The target is small ribosomal subunit protein eS6 from Methanococcus maripaludis: MAFKVVVSDTKTGKSYQFETESTALIGKKIGDEISGSVVELEGYKLKITGGSDKCGFAMRHDIHGAMKMRVLLKEGPGYNVKEKGLRRRKSLRGNTISKDVTLINTKVVEYGSAPLGGEPESTE

The starting antibody Fv, with heavy (H:) and light (L:) chains each numbered sequentially: VH: QVQLQESGPGLVKPSETLSLTCTVSGFSVSSEAWHWVRQAPGKGLEWLGVIDDEGITEYNTPFTSRLTISVDTSKNQFSLKLSSVTAADTAVYYCARYDDHTLLHWGQGTLVTVSS VL: EIVLTQSPDFQSVTPKEKVTITCRASQSVQLSLHWYQQKPDQSPKLLIKHANTLLSGIPSRFSGSGSGTDFTLTINSLEAEDAATYYCQQNFGGDYTFGQGTKLEIK

Structure prediction before any mutation:
Amino acid sequence: MAFKVVVSDTKTGKSYQFETESTALIGKKIGDEISGSVVELEGYKLKITGGSDKCGFAMRHDIHGAMKMRVLLKEGPGYNVKEKGLRRRKSLRGNTISKDVTLINTKVVEYGSAPLGGEPESTE
Amino acid sequence: QVQLQESGPGLVKPSETLSLTCTVSGFSVSSEAWHWVRQAPGKGLEWLGVIDDEGITEYNTPFTSRLTISVDTSKNQFSLKLSSVTAADTAVYYCARYDDHTLLHWGQGTLVTVSS
Amino acid sequence: EIVLTQSPDFQSVTPKEKVTITCRASQSVQLSLHWYQQKPDQSPKLLIKHANTLLSGIPSRFSGSGSGTDFTLTINSLEAEDAATYYCQQNFGGDYTFGQGTKLEIK
């Protein structure tokens, strides 16, 4: 299985895309720091800021777990009205990476020696 | 080869429900994520919503009270219903297949006119 | 909601010229920005995904660049068949929006 890992450089505002098959990402949560070595960025530390699953649903930091949650959307036996904004809630994926998460967003929190994606900017 | 084809009435009266079906070939409708997008004449593209492989839906905010997307696995189809339509809902409606975080496969589109 | 603003809205262009279309997002979408081409009476066609990845079968004269909030689609030697409307689209955070479109016409 492969993850697409987007690394955002907060100093430059630029983002870079990597792929990894590392299973070390499974079980990590939004907010966790990971070694950049999973995407061959030696010496870097990255913080997970979000992600998206194979169907395009976004992860939320404040929902625990690895599964999509439906809040009132599937209804119980008494729910049979579809109009007037009657509590259609968003479907949200939890904050924990599983094999169903295919895009992982990160930001750099500690820089290694090699530049991201090419020439590093020498100015602030 | 994936193919998507929209079908349904081309003319709908104001205040009624617009109902469209997308027939899918090349993939099982229950194994993918499917989108509806529309385009008013001479205007840009507007995302309406998605249904995923588990039947979970999300709708664009302006449509949350009027839009229902559903799947019929026995016919390998997914459908759109938009209630209480007005002339502003006149558009070409496209169904699309989600792949690699993008909308890769699109139907040909079908024009729906909302008119008295 | 993330708003995408394209520039220009319309451009009359000459074949063989380099054409640049920009898309600016109201907040960072990182690399979750995609480009579509739509010819008259046709469905949109995906050209570039993830800001800069050209789809197989799309001519190499098309390229994309940018990340975060500022993105560019470039046609490096315009051909007549490139007359179309171009849309950027983002799906960062699971929310889908399109830019308003840029129409290119051949002089």

All structures and binding effects described here are computed, not measured.

Q: Any binding penalty from H:Glu32→Ser?

A: None is predicted, and no bonus either. Neither side chain keeps steady contact with the target from this CDR-H1 position. The starting design stays.

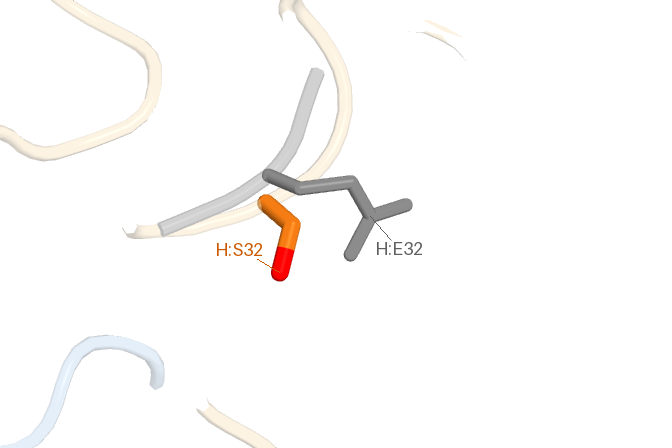
H:Glu32→Ser, with the old side chain gray and the new one orange; target residues, blue in other close-ups, are too distant to appear. These views use one predicted model apiece and draw its polar contacts as dashes; the discussion ignores those that don't recur across predictions.

Q: Is binding enhanced by H:Ser31→Lys + H:Glu54→Asp + H:Glu58→Asp?

A: Yes, predicted binding is enhanced, and this becomes the best design so far. In CDR-H2, H:Asp58 still lies against target Phe57 and Lys90, but trades a hydrogen bond to the target's Ser91 backbone for a salt bridge with Lys90. The other two new residues make no steady contact, so H:Asp58 is the likeliest contributor, though this step cannot separate them.

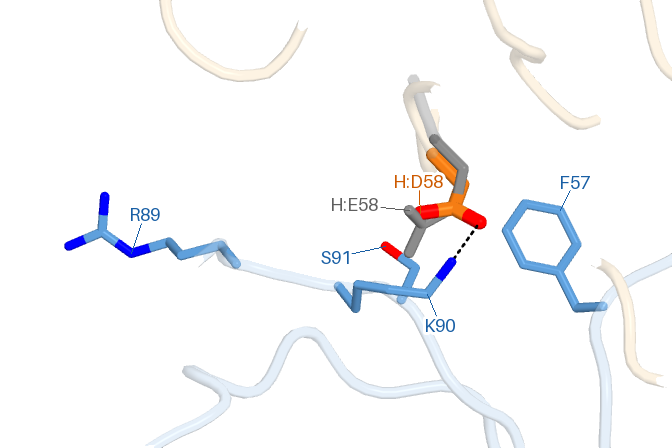
H:Glu58→Asp beside target Phe57, Arg89, Lys90 and Ser91.

Q: Would you expect H:His101→Leu to help the binder engage the target?

A: No, modelled engagement seems unaffected, so histidine stays. In CDR-H3 it touches target Ser52 and Leu103 and hydrogen-bonds to Thr102, whereas leucine rests against target Lys4. The contacts do not explain why this exchange costs nothing.

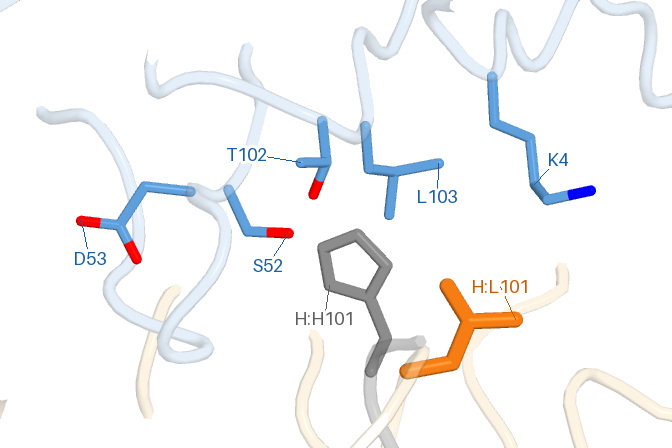
H:His101→Leu among target Lys4, Ser52, Thr102 and Leu103.

Q: After L:Gln30→His + L:Leu31→Glu + L:Tyr96→Trp, does the binder attach better?

A: No, it is predicted to attach far less well, and the set is dropped. Beforehand, L:Gln30 hydrogen-bonds to target Asn105, and its CDR-L1 neighbour L:Leu31 nestles against target Val6, Ser15, Tyr16 and Gln17. The variant cannot be placed reliably. Putting a charge in leucine's place may be costly, but that replacement is never tested alone.

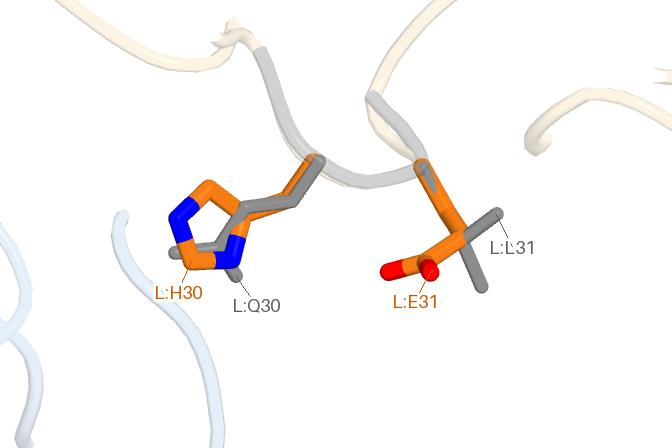
L:Gln30→His + L:Leu31→Glu, with the old binder laid onto the new pose and no target residue near enough to draw.

Q: Any binding penalty from H:Ile56→Thr?

A: None in the prediction, nor any bonus. Threonine preserves this CDR-H2 contact with target Phe57 and also touches Lys68, suggesting that a smaller, more polar branched residue can do the same job. Isoleucine stays.

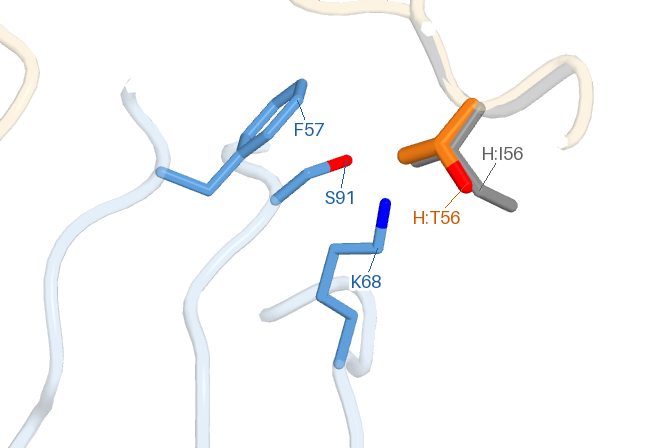
H:Ile56→Thr near target Phe57, Lys68 and Ser91.

Q: Is binding enhanced by the H:Asp58→Glu variant?

A: No, computed binding is diminished, and aspartate stays. Glutamate keeps the salt bridge to target Lys90 and regains the Ser91 backbone bond, but no longer lies snugly against the lysine. This reversal isolates one replacement from the second step and suggests that the shorter acid fits better here.

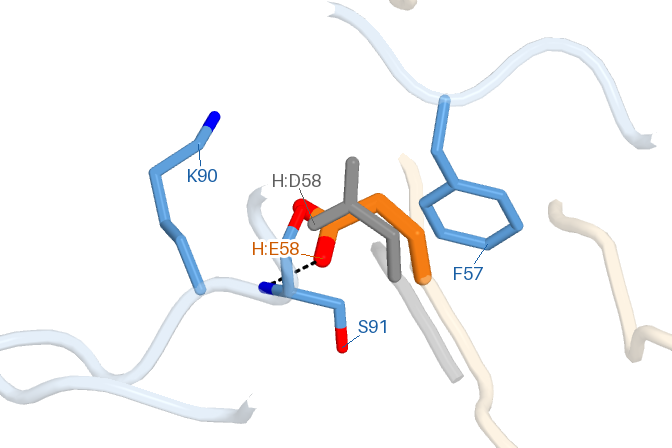
H:Asp58→Glu beside target Phe57, Lys90 and Ser91.

Q: Would you expect L:Tyr96→Trp to help engagement?

A: No, it is expected to hinder it, so tyrosine stays. Either ring only grazes target Gly56 from CDR-L3. Elsewhere, some contacts form, but H:His101 loses target Ser52 and Thr102, and H:Ile56 loses target Phe57. The bulkier ring may disturb the neighbouring heavy chain, though similar losses are tolerated in the third step.

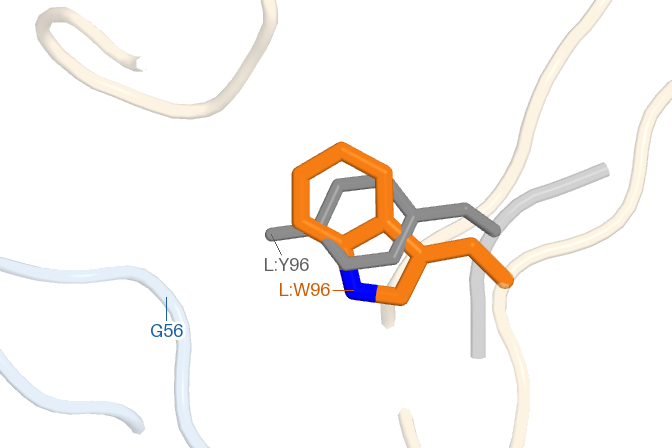
L:Tyr96→Trp near target Gly56.

Q: Can you say whether the binder attaches better after H:Asp52→Met + L:Asn52→Thr + L:Gly93→Ser?

A: It attaches far less well in the prediction, and none of these is kept. In CDR-H2, H:Asp52 sits against target Cys55 and Phe57 and pairs with Lys68, while the two light-chain residues only brush the target. Swapping that acid for a longer, uncharged side chain is a plausible cause, but no trustworthy pose emerges to show it.

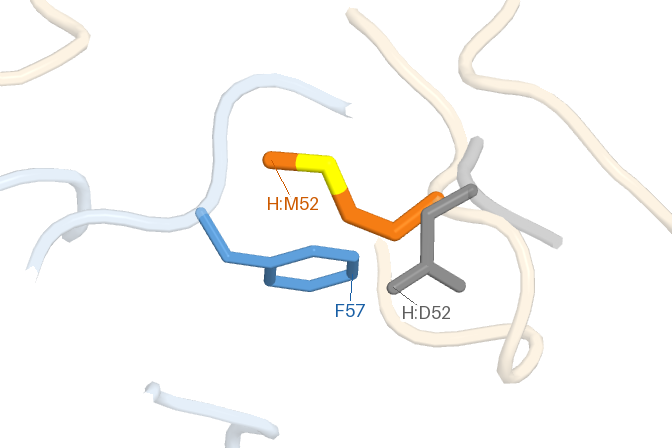
H:Asp52→Met near target Phe57, with the old binder laid onto the new pose.

Q: Any binding penalty from H:Asp53→Glu?

A: Neither penalty nor bonus is predicted. Both acids form a salt bridge from CDR-H2 to target Lys54, whose flexible side chain probably accommodates either length. Aspartate stays.

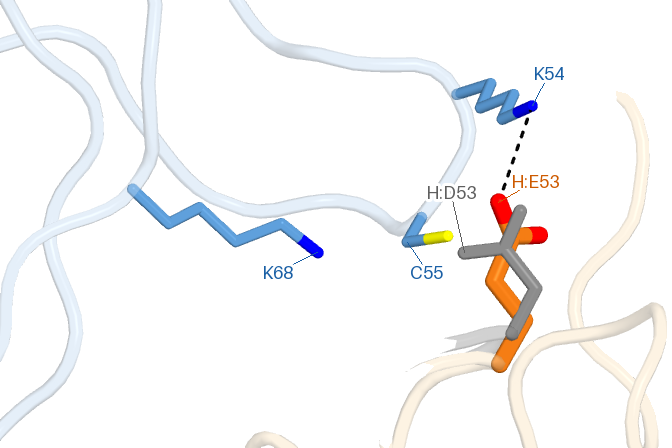
H:Asp53→Glu near target Lys54, Cys55 and Lys68.

Q: Is binding enhanced by L:Gln30→Leu?

A: Yes, modelled binding is enhanced, and leucine joins the best design so far. Glutamine touches target Val6 and hydrogen-bonds to Asn105; leucine gives up the bond and rests against both. Nonpolar cover over these strands seems worth more than a hydrogen bond that must compete with water.

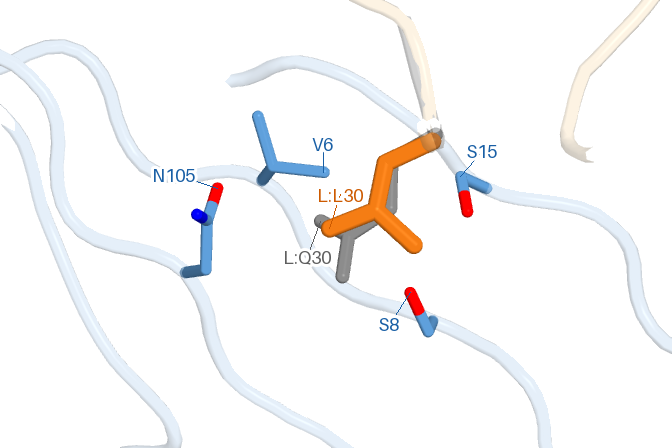
L:Gln30→Leu among target Val6, Ser8, Ser15 and Asn105.

Q: Would you expect H:Tyr98→Phe to help engagement?

A: Yes, it is predicted to help slightly, and it is carried forward. The CDR-H3 ring stays against target Cys55 and Gly56 and now also meets Lys54. Shedding the hydroxyl may let it settle closer to this loop.

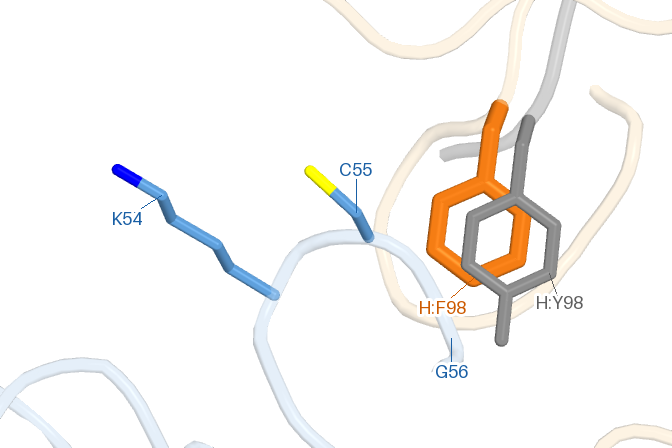
H:Tyr98→Phe beside target Lys54, Cys55 and Gly56.

Q: After H:Ile56→Met + H:His101→Leu + L:Asn52→Ser, does the binder attach better?

A: No, computed attachment is about as before, and the set is not kept. H:Met56 adds target Arg70 and Ser91 to isoleucine's contacts, while H:Leu101 retains only target Leu103. Neither light-chain residue has a steady partner. Gains and losses may cancel, or each may matter little.

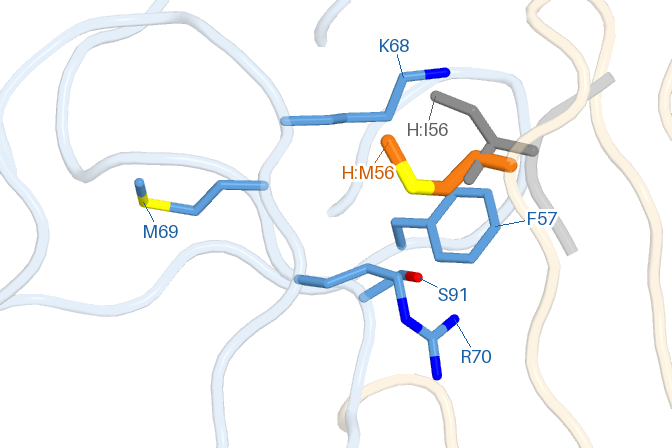
H:Ile56→Met among target Phe57, Lys68, Arg70 and Ser91.

Q: Any binding penalty from H:Asp52→Gly + H:His101→Leu + L:Gly93→Glu?

A: None is computed, and no bonus, so the best design so far stands. H:Gly52 loses the salt bridge to target Lys68, H:Leu101 the hydrogen bond to target Thr102, and L:Glu93 the backbone bond to target Gly78. However, H:Asp54 now pairs with Lys68, so a neighbouring acid may partly compensate.

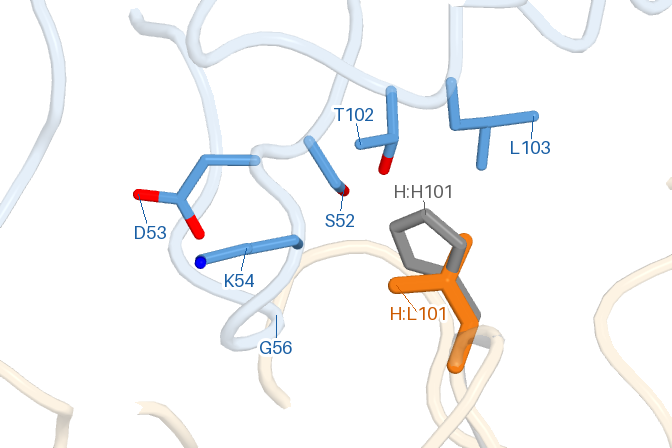
H:His101→Leu among target Ser52, Lys54, Thr102 and Leu103.

Q: Is binding enhanced by H:Ile56→Met alone?

A: No, predicted binding is essentially unaltered, and isoleucine stays. Methionine keeps target Lys68, leaves Phe57 and reaches Met69 and Ser91. Its length seems to relocate contacts without improving the fit.

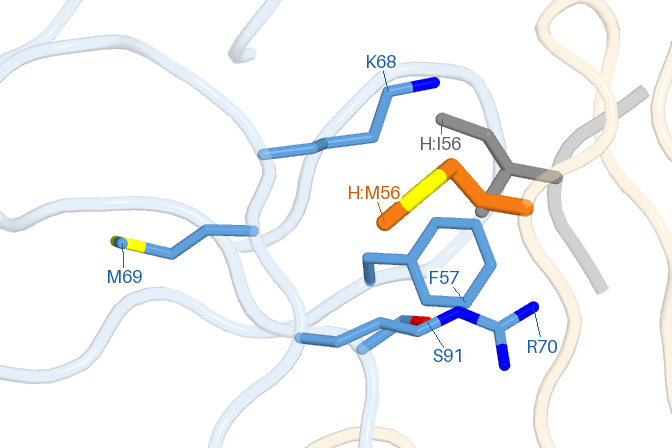
H:Ile56→Met near target Phe57, Lys68, Met69 and Ser91.

Q: Can you say whether the binder attaches better after H:Val50→Met + L:His50→Ser + L:Asp95→Gln?

A: It is predicted to attach less well, and the set is dropped. H:Met50 gains contact with target Cys55 and Phe57. In CDR-L2, L:Ser50 replaces histidine's packing against target Lys4 and Gln17 with hydrogen bonds. L:Gln95 loses the salt bridge to target Lys90, and H:Asp100 loses its own to Lys4. The missing charge pairs may explain the decline, but no single replacement can be blamed.

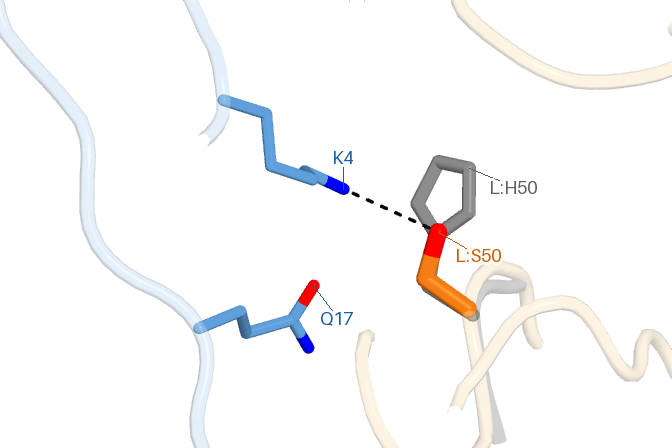
L:His50→Ser beside target Lys4 and Gln17.

The best design overall carries H:Ser31→Lys + H:Glu54→Asp + H:Glu58→Asp + H:Tyr98→Phe + L:Gln30→Leu and is predicted to bind far better than the start: VH: QVQLQESGPGLVKPSETLSLTCTVSGFSVSKEAWHWVRQAPGKGLEWLGVIDDDGITDYNTPFTSRLTISVDTSKNQFSLKLSSVTAADTAVYYCARFDDHTLLHWGQGTLVTVSS VL: EIVLTQSPDFQSVTPKEKVTITCRASQSVLLSLHWYQQKPDQSPKLLIKHANTLLSGIPSRFSGSGSGTDFTLTINSLEAEDAATYYCQQNFGGDYTFGQGTKLEIK

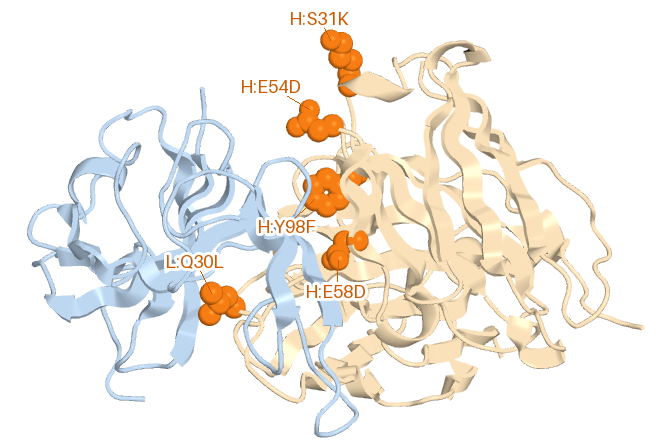
The final complex, with the target pale blue, the binder pale orange and side chains that differ from the start as orange spheres.

The predictions favor a binder that meets this target's lysines with acids and covers the nearby surface with nonpolar side chains. The clearest preferences are a short acid, H:Asp58, beside target Lys90, and L:Leu30 over target Val6 and Asn105. H:Phe98 has a slight edge against the target's Lys54 to Gly56 loop.

The modelled interface also rests on L:Leu31 and L:His50 lying against the target's strands, and on salt bridges from H:Asp52, H:Asp53, H:Asp100 and L:Asp95 to target Lys68, Lys54, Lys4 and Lys90, respectively. There is latitude elsewhere: H:Asp53 tolerates glutamate, H:Ile56 threonine or methionine, and H:His101 leucine.

The predictions argue against lengthening H:Asp58 to glutamate or enlarging L:Tyr96 to tryptophan. On the weaker evidence of combined replacements, they also discourage a charge in place of L:Leu31, methionine in place of H:Asp52, and giving up L:His50 and L:Asp95 together.